User: The target is a TNase-like domain-containing protein.

Target sequence: MWKCTTISHRLGSLGIALAFVGAWANSLSAQTITDGDTIKQGGVTYRLWGIDAPELAQTCPDGWPAGRTAATRLQALTAGRSIVCQEKDRDRYGRTVAICRASGEDLGAILVREGMAWAFTRFSVDYVDQQEEARIANRGVHEHDCQPAWEWRVQQRAKSGQ

Starting minibinder: MSKDEVKRIYDRIIERIEKYRKNPGFNSDYDDDDDEDQPALSKLLKNPEDYRYFYELIREYKRRRRRQ

Predicted structure:
């Protein structure tokens, strides 16, 4: 659902040049957050390197909405900020697997440190220190005893094959 | 659990990462289609000493990688 409507396209008989100037300033950073580890920006889909966030529909045993919480947090971390990504790999779907930084801050590190995602040790140990920090502090997915996203995905596929 | 058991968990993780590093590519499955069983660390490591030793091994690996 659109939450930021461009200033009305209706002709507000005033010729709202200022709105159009504002629009150009923001077009460089338009991004869409679909889940806790994916950013779409500038026609490129970035999959955050070395982390695995809960799937959007994923909830934890106590009902905590892990996927929506992680997605909301990533949206908050990126809103109104310059996002710069450094490619690490390309996956088979054409996504760019990248370390992305918002105003210089590593988004993957933040998410794992806050318990909004797991360190994805299948591919990297880059964020295991942040994961241990989150585990010790009992944050997010650790507090709610959430199933890791990769295990949850396998379980969901098994259910859908019924 | 023994240090040897923790080391075996560490070894499997590093082996997988090094295999990926040598043949990136490709066909990475950053995707959730992988059927491979990969338990969470919390199911593999049981107590604080196990975590401490595991992270000590990980930090040593990271130091070695930086020198390459």
């Amino acid at each position: 659902m659109w939450k930021c409507t461009t200033i009305s396209h209706r002709l507000g008989s005033l010729g709202i040049a200022l709105a159009f100037v504002g629009a150009w300033a923001n077009s460089l950073s338009a991004q869409t957050i679909t889940d806790g580890d994916t950013i779409k920006q500038g026609g490129v889909t970035y999959r955050l390197w070395g982390i695995d966030a809960p799937e959007l529909a994923q909830t934890c045993p106590d009902g905590w909405p892990a996927g929506r919480t992680a997605a909301t947090r990533l949206q908050a971390l990126t809103a109104g900020r310059s996002i710069v990504c450094q490619e690490k790999d390309r996956d088979r779907y054409g996504r760019t697997v990248a370390i992305c930084r918002a105003s210089g801050e590593d988004l993957g590190a933040i998410l794992v440190r806050e318990g909004m995602a797991w360190a994805f040790t299948r591919f990297s140990v880059d964020y295991v220190d942040q994961q241990e920090e989150a585990r010790i502090a009992n944050r997010g997915v650790h507090e709610h005893d959430c199933q890791p996203a990769w295990e949850w995905r396998v379980q969901q596929r098994a259910k859908s094959g019924q | 659990m023994s240090k040897d058991e923790v080391k075996r968990i560490y070894d499997r993780i590093i082996e997988r990462i090094e295999k990926y590093r040598k043949n990136p590519g490709f066909n990475s499955d950053y995707d959730d289609d992988d059927d491979e069983d990969q338990p969470a660390l919390s199911k593999l490591l049981k107590n604080p000493e196990d975590y401490r030793y595991f992270y000590e091994l990980i930090r040593e690996y990271k130091r070695r990688r930086r020198r390459q």

Expert: Every structure and effect described here comes from a computer prediction of the complex, not from a measurement.

User: What does Lys62Ile do in the binder's third helix?

Expert: It is predicted to destabilize the complex. Lysine forms a salt bridge with target Asp129, hydrogen bonds to the Asp126 backbone and rests against Val125 and Asp126. Isoleucine keeps only the Val125 contact, so this acidic patch probably favors a positive charge. The starting design remains the current lead.

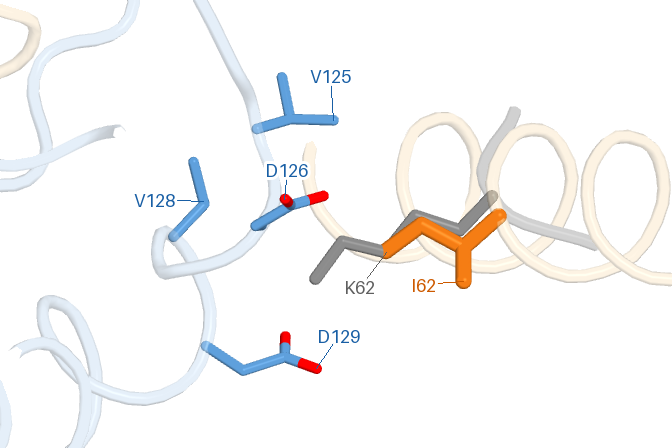
Lys62Ile near target Val125, Asp126 and Asp129, with the old side chain gray, the new one orange and target residues blue. Each close-up shows one of several predicted models, with close polar atoms joined by dashes; the text follows the consensus of the predictions, so the two can differ.

User: And Asp33Ala/Lys62Ile, which adds a swap in the binder's long loop?

Expert: This mutant ranks lower than the current lead. Ala33 gives up salt bridges to target Arg92 and Arg157 and a hydrogen bond to Tyr93, though binder Asp34 takes over Arg157. Ile62 again loses lysine's polar contacts, which could explain the drop by itself.

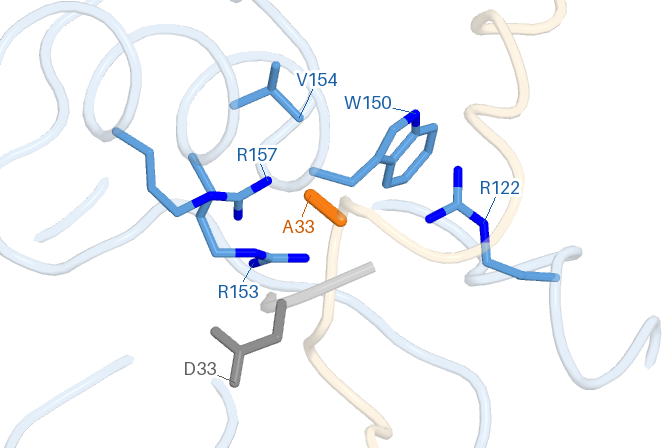
Asp33Ala near target Arg122, Trp150 and Arg157, with the old binder laid onto the new pose.

User: What about Ser28His, in the same loop?

Expert: The ranking is about the same. Serine only grazes the target, while histidine lies against its Phe123 and makes a backbone hydrogen bond with its Arg92. These additions bring no clear benefit, and the swap is left behind.

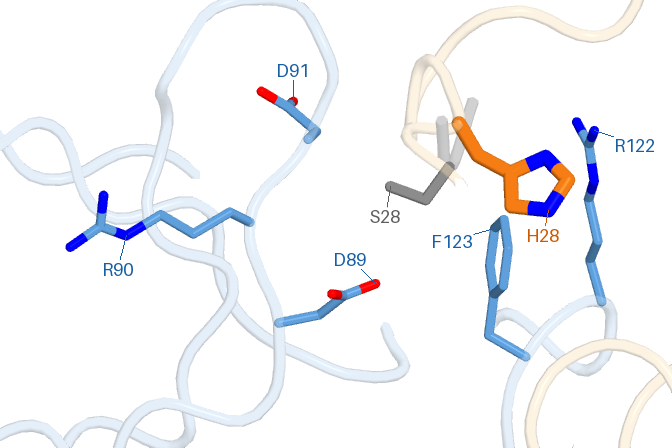
Ser28His beside target Asp89, Asp91 and Phe123.

User: How does the loop pair Asp29Asn/Tyr30Pro fare?

Expert: It ranks level with the current lead, which stays. Asn29 meets target Tyr93 and hydrogen bonds to Arg95, where aspartate made little contact. Pro30 loses tyrosine's contact with target Trp49 and its hydrogen bond to Gly50, but still covers Arg47, Val97, Phe120 and Phe123. A smaller nonpolar ring may be enough here.

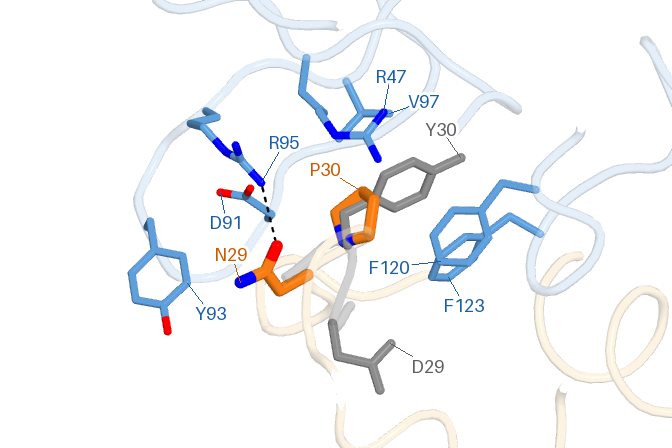
Asp29Asn/Tyr30Pro among target Tyr93, Arg95, Phe120 and Phe123.

User: What happens with Ile13Pro/Tyr61Trp, in the first and third helices?

Expert: The mutant ranks far lower, and the prediction cannot place it reliably on the target. Originally, Ile13 brushes target Thr121 and Val125, and Tyr61 leans on Val125. Proline lacks the backbone hydrogen a helix needs, and tryptophan might crowd the interface, but either swap could be responsible.

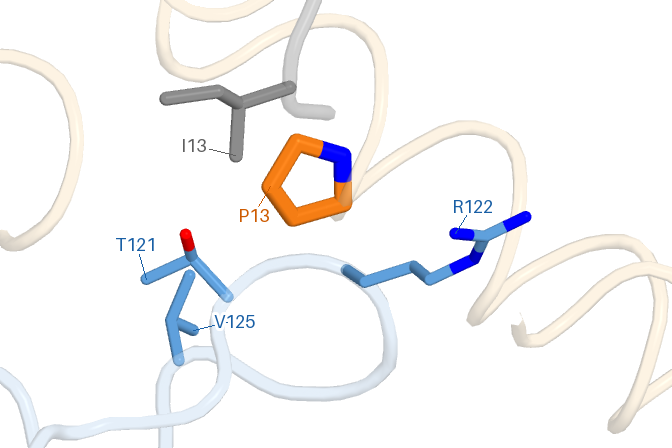
Ile13Pro near target Thr121, Arg122 and Val125, with the mutant laid onto the earlier pose.

User: And the loop swaps Asp29Asn/Asp33Ala together?

Expert: Predicted stability is essentially unchanged, so neither is kept. Asn29 settles against target Arg92, while Ala33 again loses aspartate's salt bridges and hydrogen bond. Those links appear dispensable, at least alongside Asn29.

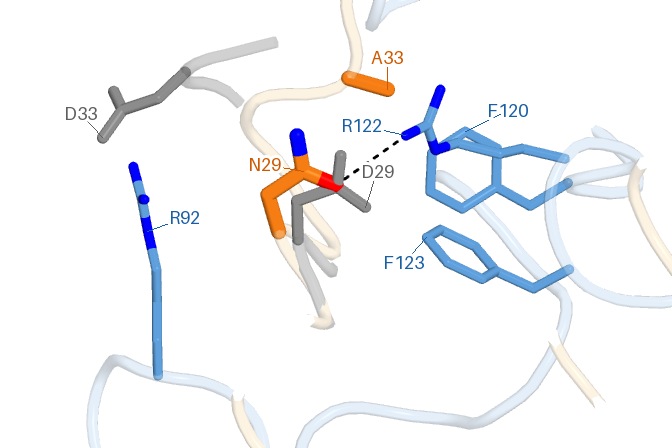
Asp29Asn/Asp33Ala near target Arg92, Arg122 and Phe123, with the old binder laid onto the new pose.

User: What about Arg16Val/Ser28Asp, in the first helix and the loop?

Expert: The pair is predicted to destabilize the complex. Val16 hardly reaches target Arg122, which arginine lay against, and binder Ile17 loses target Phe123. Asp28 gains a salt bridge to Arg122 and touches Phe123, but it also brings negative charge near target Asp89 and Asp91. The two effects cannot be separated.

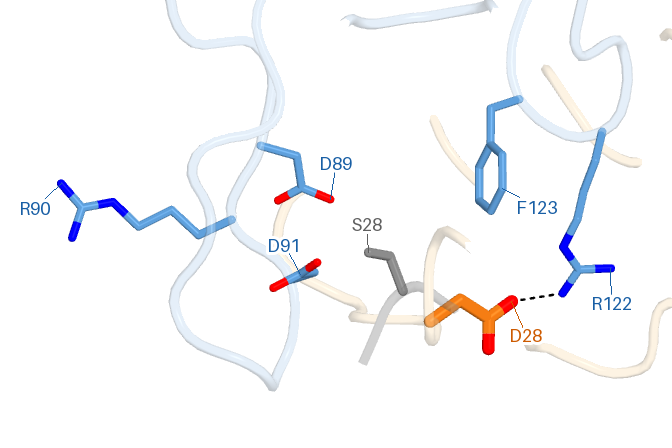
Ser28Asp among target Asp89, Asp91, Arg122 and Phe123.

User: Does Asp32Gly in the loop change anything?

Expert: The ranking hardly moves, and the current lead stays. Glycine gives up the salt bridge to target Arg153, while binder Asp29 finds a hydrogen bond to target Tyr93. This acidic loop may simply trade one polar contact for another.

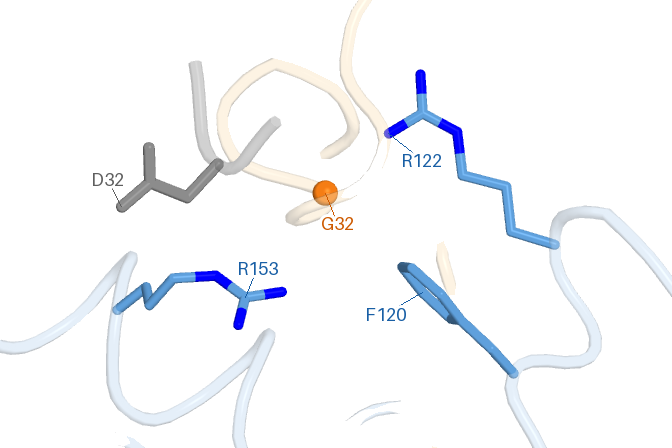
Asp32Gly near target Arg122 and Arg153, with the old binder laid onto the new pose.

User: And Gln38Met/Lys62Ile, in the second and third helices?

Expert: It ranks lower. Gln38 lies against target Arg122 and hydrogen bonds through its backbone to Trp150, whereas methionine only skims Trp150. Ile62 once more lacks the bridge to target Asp129 and is unfavorable alone, so methionine need not be at fault.

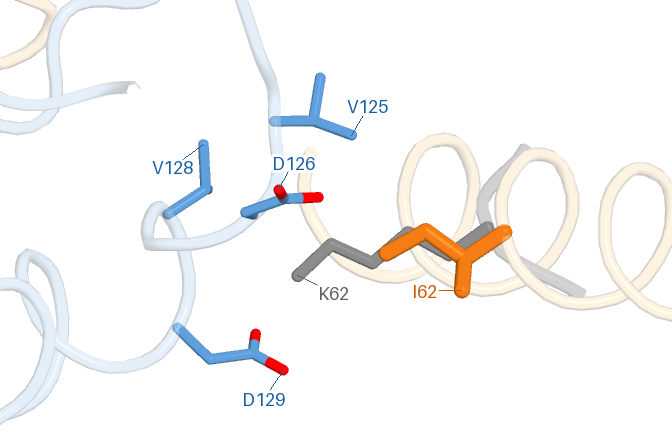
Lys62Ile beside target Val125, Asp126 and Asp129.

User: What does Asn27Ile do in the loop?

Expert: It is predicted to stabilize the complex, and this mutant becomes the current lead. Asparagine scarcely touches target Arg92, while isoleucine nestles against Asp89 and Phe123. Binder Ser28 also gains a backbone hydrogen bond to Arg92. Nonpolar contact with the Phe123 ring plausibly anchors the loop.

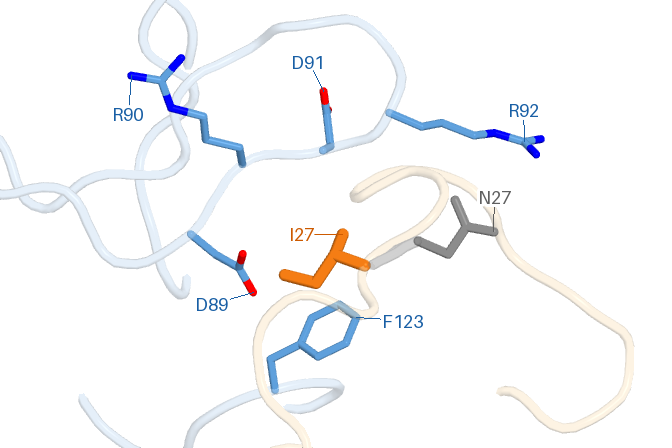
Asn27Ile beside target Asp89, Arg92 and Phe123.

User: How about Asp29Trp, two residues along?

Expert: It ranks about even with the current lead and is not kept. Aspartate sits against target Tyr93, and tryptophan sits against Arg122 instead. The large ring seems to exchange partners without adding much.

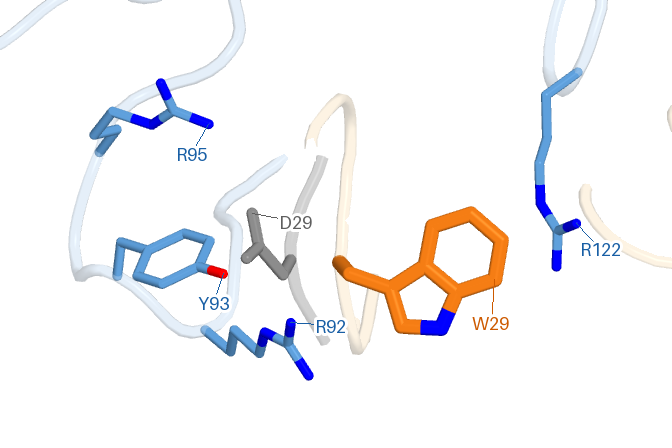
Asp29Trp near target Arg92, Tyr93 and Arg122.

User: And Ile14Leu in the first helix?

Expert: This mutant ranks lower. Isoleucine just reaches target Val125, and leucine has no lasting contact with the target. That small loss hardly explains the result, especially as hydrogen bonds appear elsewhere. The different branching might disturb packing within the binder.

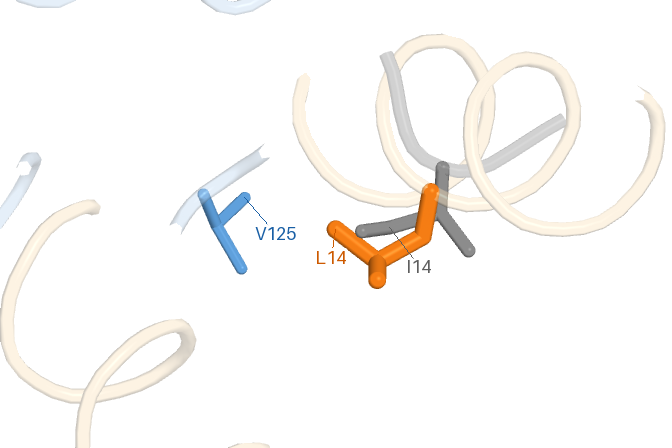
Ile14Leu near target Val125.

User: What about Ile17Val/Asp29Asn, in the first helix and the loop?

Expert: It ranks higher, and both swaps enter the current lead. The smaller Val17 keeps isoleucine's contacts with target Phe123 and Ser124. Residue 29 loses its charge and trades contact with target Tyr93 for a backbone hydrogen bond to Arg122. Earlier pairs containing Asn29 were neutral, but neither swap is tested alone, so the credit stays open.

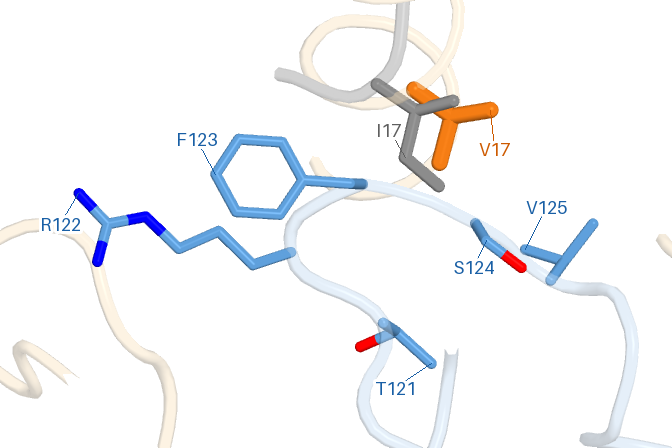
Ile17Val beside target Phe123, Ser124 and Val125.

User: How does Ser28Lys/Ser42Ala fare, in the loop and second helix?

Expert: It is predicted to stabilize the complex greatly and becomes the current lead. Lys28, like serine, holds target Arg92 through a backbone hydrogen bond. Ala42 fits against target Pro148 and Glu151, where serine had no stable contact, and binder Leu45 now reaches target Trp150, although binder Lys43 loses its bridge to Glu151. Alanine favors helices and may seat this one better, but lysine could contribute too.

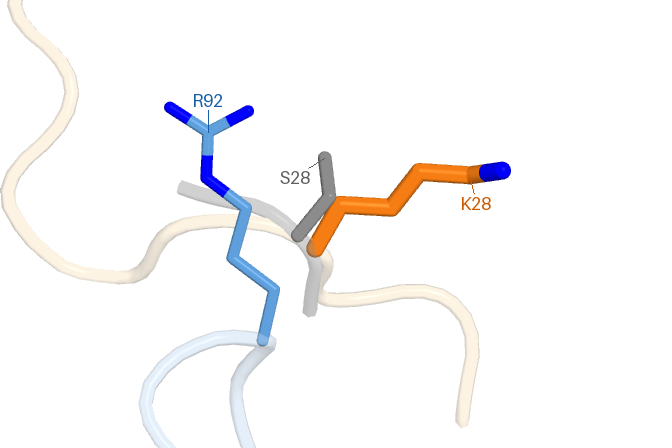
Ser28Lys beside target Arg92.

User: And Val17Asn/Tyr30Asn, in the first helix and the loop?

Expert: The mutant ranks lower. Asn17 hydrogen bonds to the target backbone at Thr121 and Val125 but leaves Phe123. Asn30 loses all of tyrosine's contacts, including target Trp49, Phe120 and Phe123, and nearby hydrogen bonds disappear too. Since proline retained much of that packing in an earlier neutral pair, this aromatic surface probably prefers nonpolar partners.

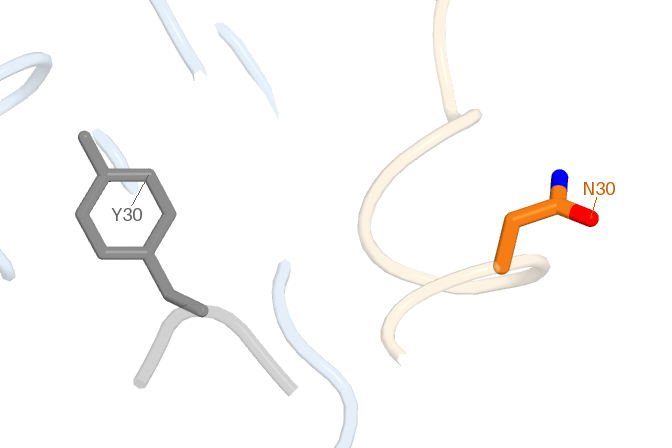
Tyr30Asn, with the old binder laid onto the new pose and no target residue close enough to draw.

User: What does Gln38Met do alone in the second helix?

Expert: It makes no clear difference, so glutamine stays. Methionine keeps the packing and backbone hydrogen bond with target Trp150 and adds Phe120 and Arg122. Either long, uncharged side chain seems to fit.

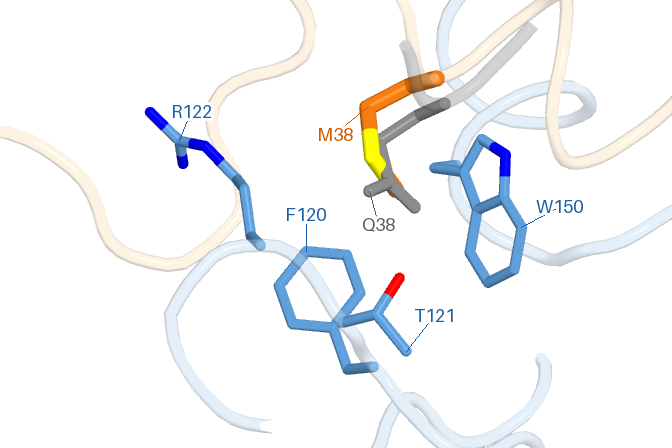
Gln38Met among target Phe120, Arg122 and Trp150.

User: And Ile13Gln in the first helix?

Expert: The ranking holds steady, and the swap is not kept. Glutamine hydrogen bonds to target Thr121, which isoleucine only brushes, while binder Asn29 loses its bond to target Arg122. This peripheral position appears to tolerate a polar side chain.

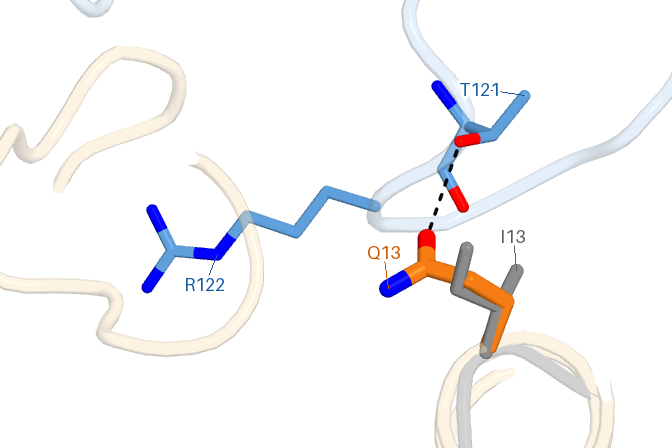
Ile13Gln near target Thr121 and Arg122.

User: What about Arg16Lys/Pro39Leu, in the first and second helices?

Expert: Together they are predicted to stabilize the complex, and both join the current lead. Lys16 gives up arginine's hydrogen bond and most of its contact with target Arg122. Leu39 touches target Glu151 as proline did, and binder Lys46 gains a salt bridge to it. Leucine may improve the helix, but several contacts are lost elsewhere and the cause is uncertain.

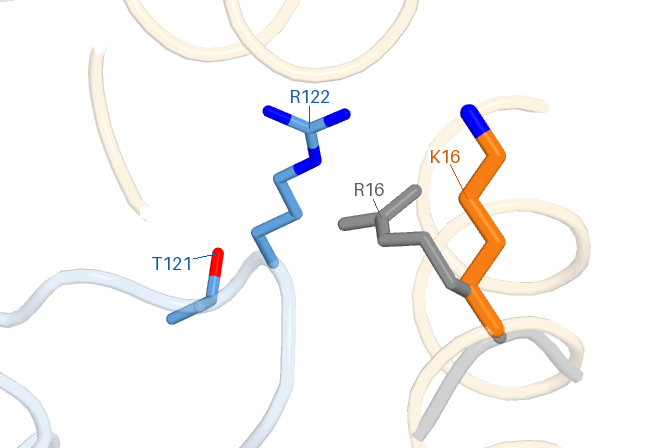
Arg16Lys near target Thr121 and Arg122.

User: And Tyr20Ile/Lys62Asn, in the first and third helices?

Expert: This mutant ranks lower. Ile20 keeps target Phe123 but loses tyrosine's contact with Trp49 and its hydrogen bond to Asp89. Asn62 hydrogen bonds to the target's Val125 backbone but cannot replace the salt bridge to Asp129. Either loss could matter, and the second echoes Lys62Ile.

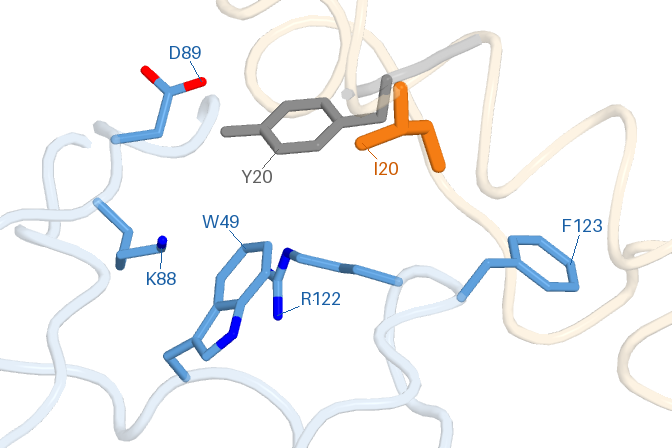
Tyr20Ile among target Trp49, Asp89 and Phe123.

User: Which design ranks best overall?

Expert: The one carrying Arg16Lys/Ile17Val/Asn27Ile/Ser28Lys/Asp29Asn/Pro39Leu/Ser42Ala. It ranks far higher than the start, and its interface is predicted with confidence.

Final sequence: MSKDEVKRIYDRIIEKVEKYRKNPGFIKNYDDDDDEDQLALAKLLKNPEDYRYFYELIREYKRRRRRQ

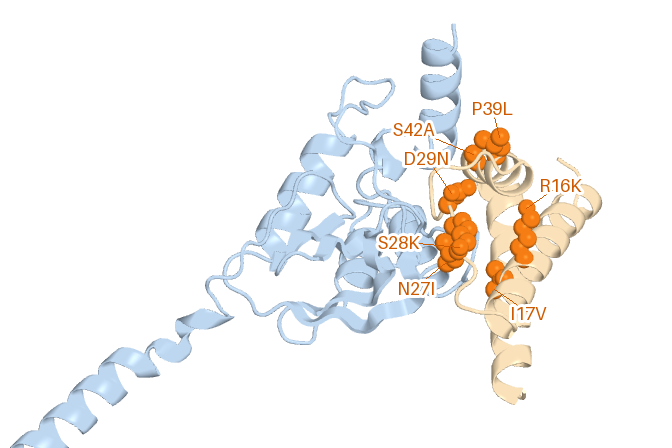
The final complex, with the target pale blue, the binder pale orange and side chains that differ from the start as orange spheres.

User: What does this target want from a binder?

Expert: The predictions favor nonpolar cover around target Phe123, supplied by binder Val17, Tyr20, Ile27 and Tyr30, with Tyr20 also hydrogen bonding to target Asp89. Ile27 is the one gain traced to a single swap.

Along target Val125 and Val128, they favor hydrophobic side chains such as binder Tyr55, Ile58 and Tyr61, with a positive residue at binder position 62 to meet target Asp129. Against target Pro148, Trp150 and Glu151, the best design presents a helix with a long uncharged residue at 38, a small alanine at 42, leucines at 39, 41 and 45, and Lys46 for a salt bridge, though most of these are not tested singly.

The predictions disfavor removing the charge at binder position 62 or putting leucine at 14. On evidence from paired swaps only, they also argue against small polar residues at 17 and 30, losing Tyr20, Val16 with Asp28, and Pro13 with Trp61. The salt bridges from binder Asp32 and Asp33 appear expendable, and extra contacts alone do not reliably raise predicted stability.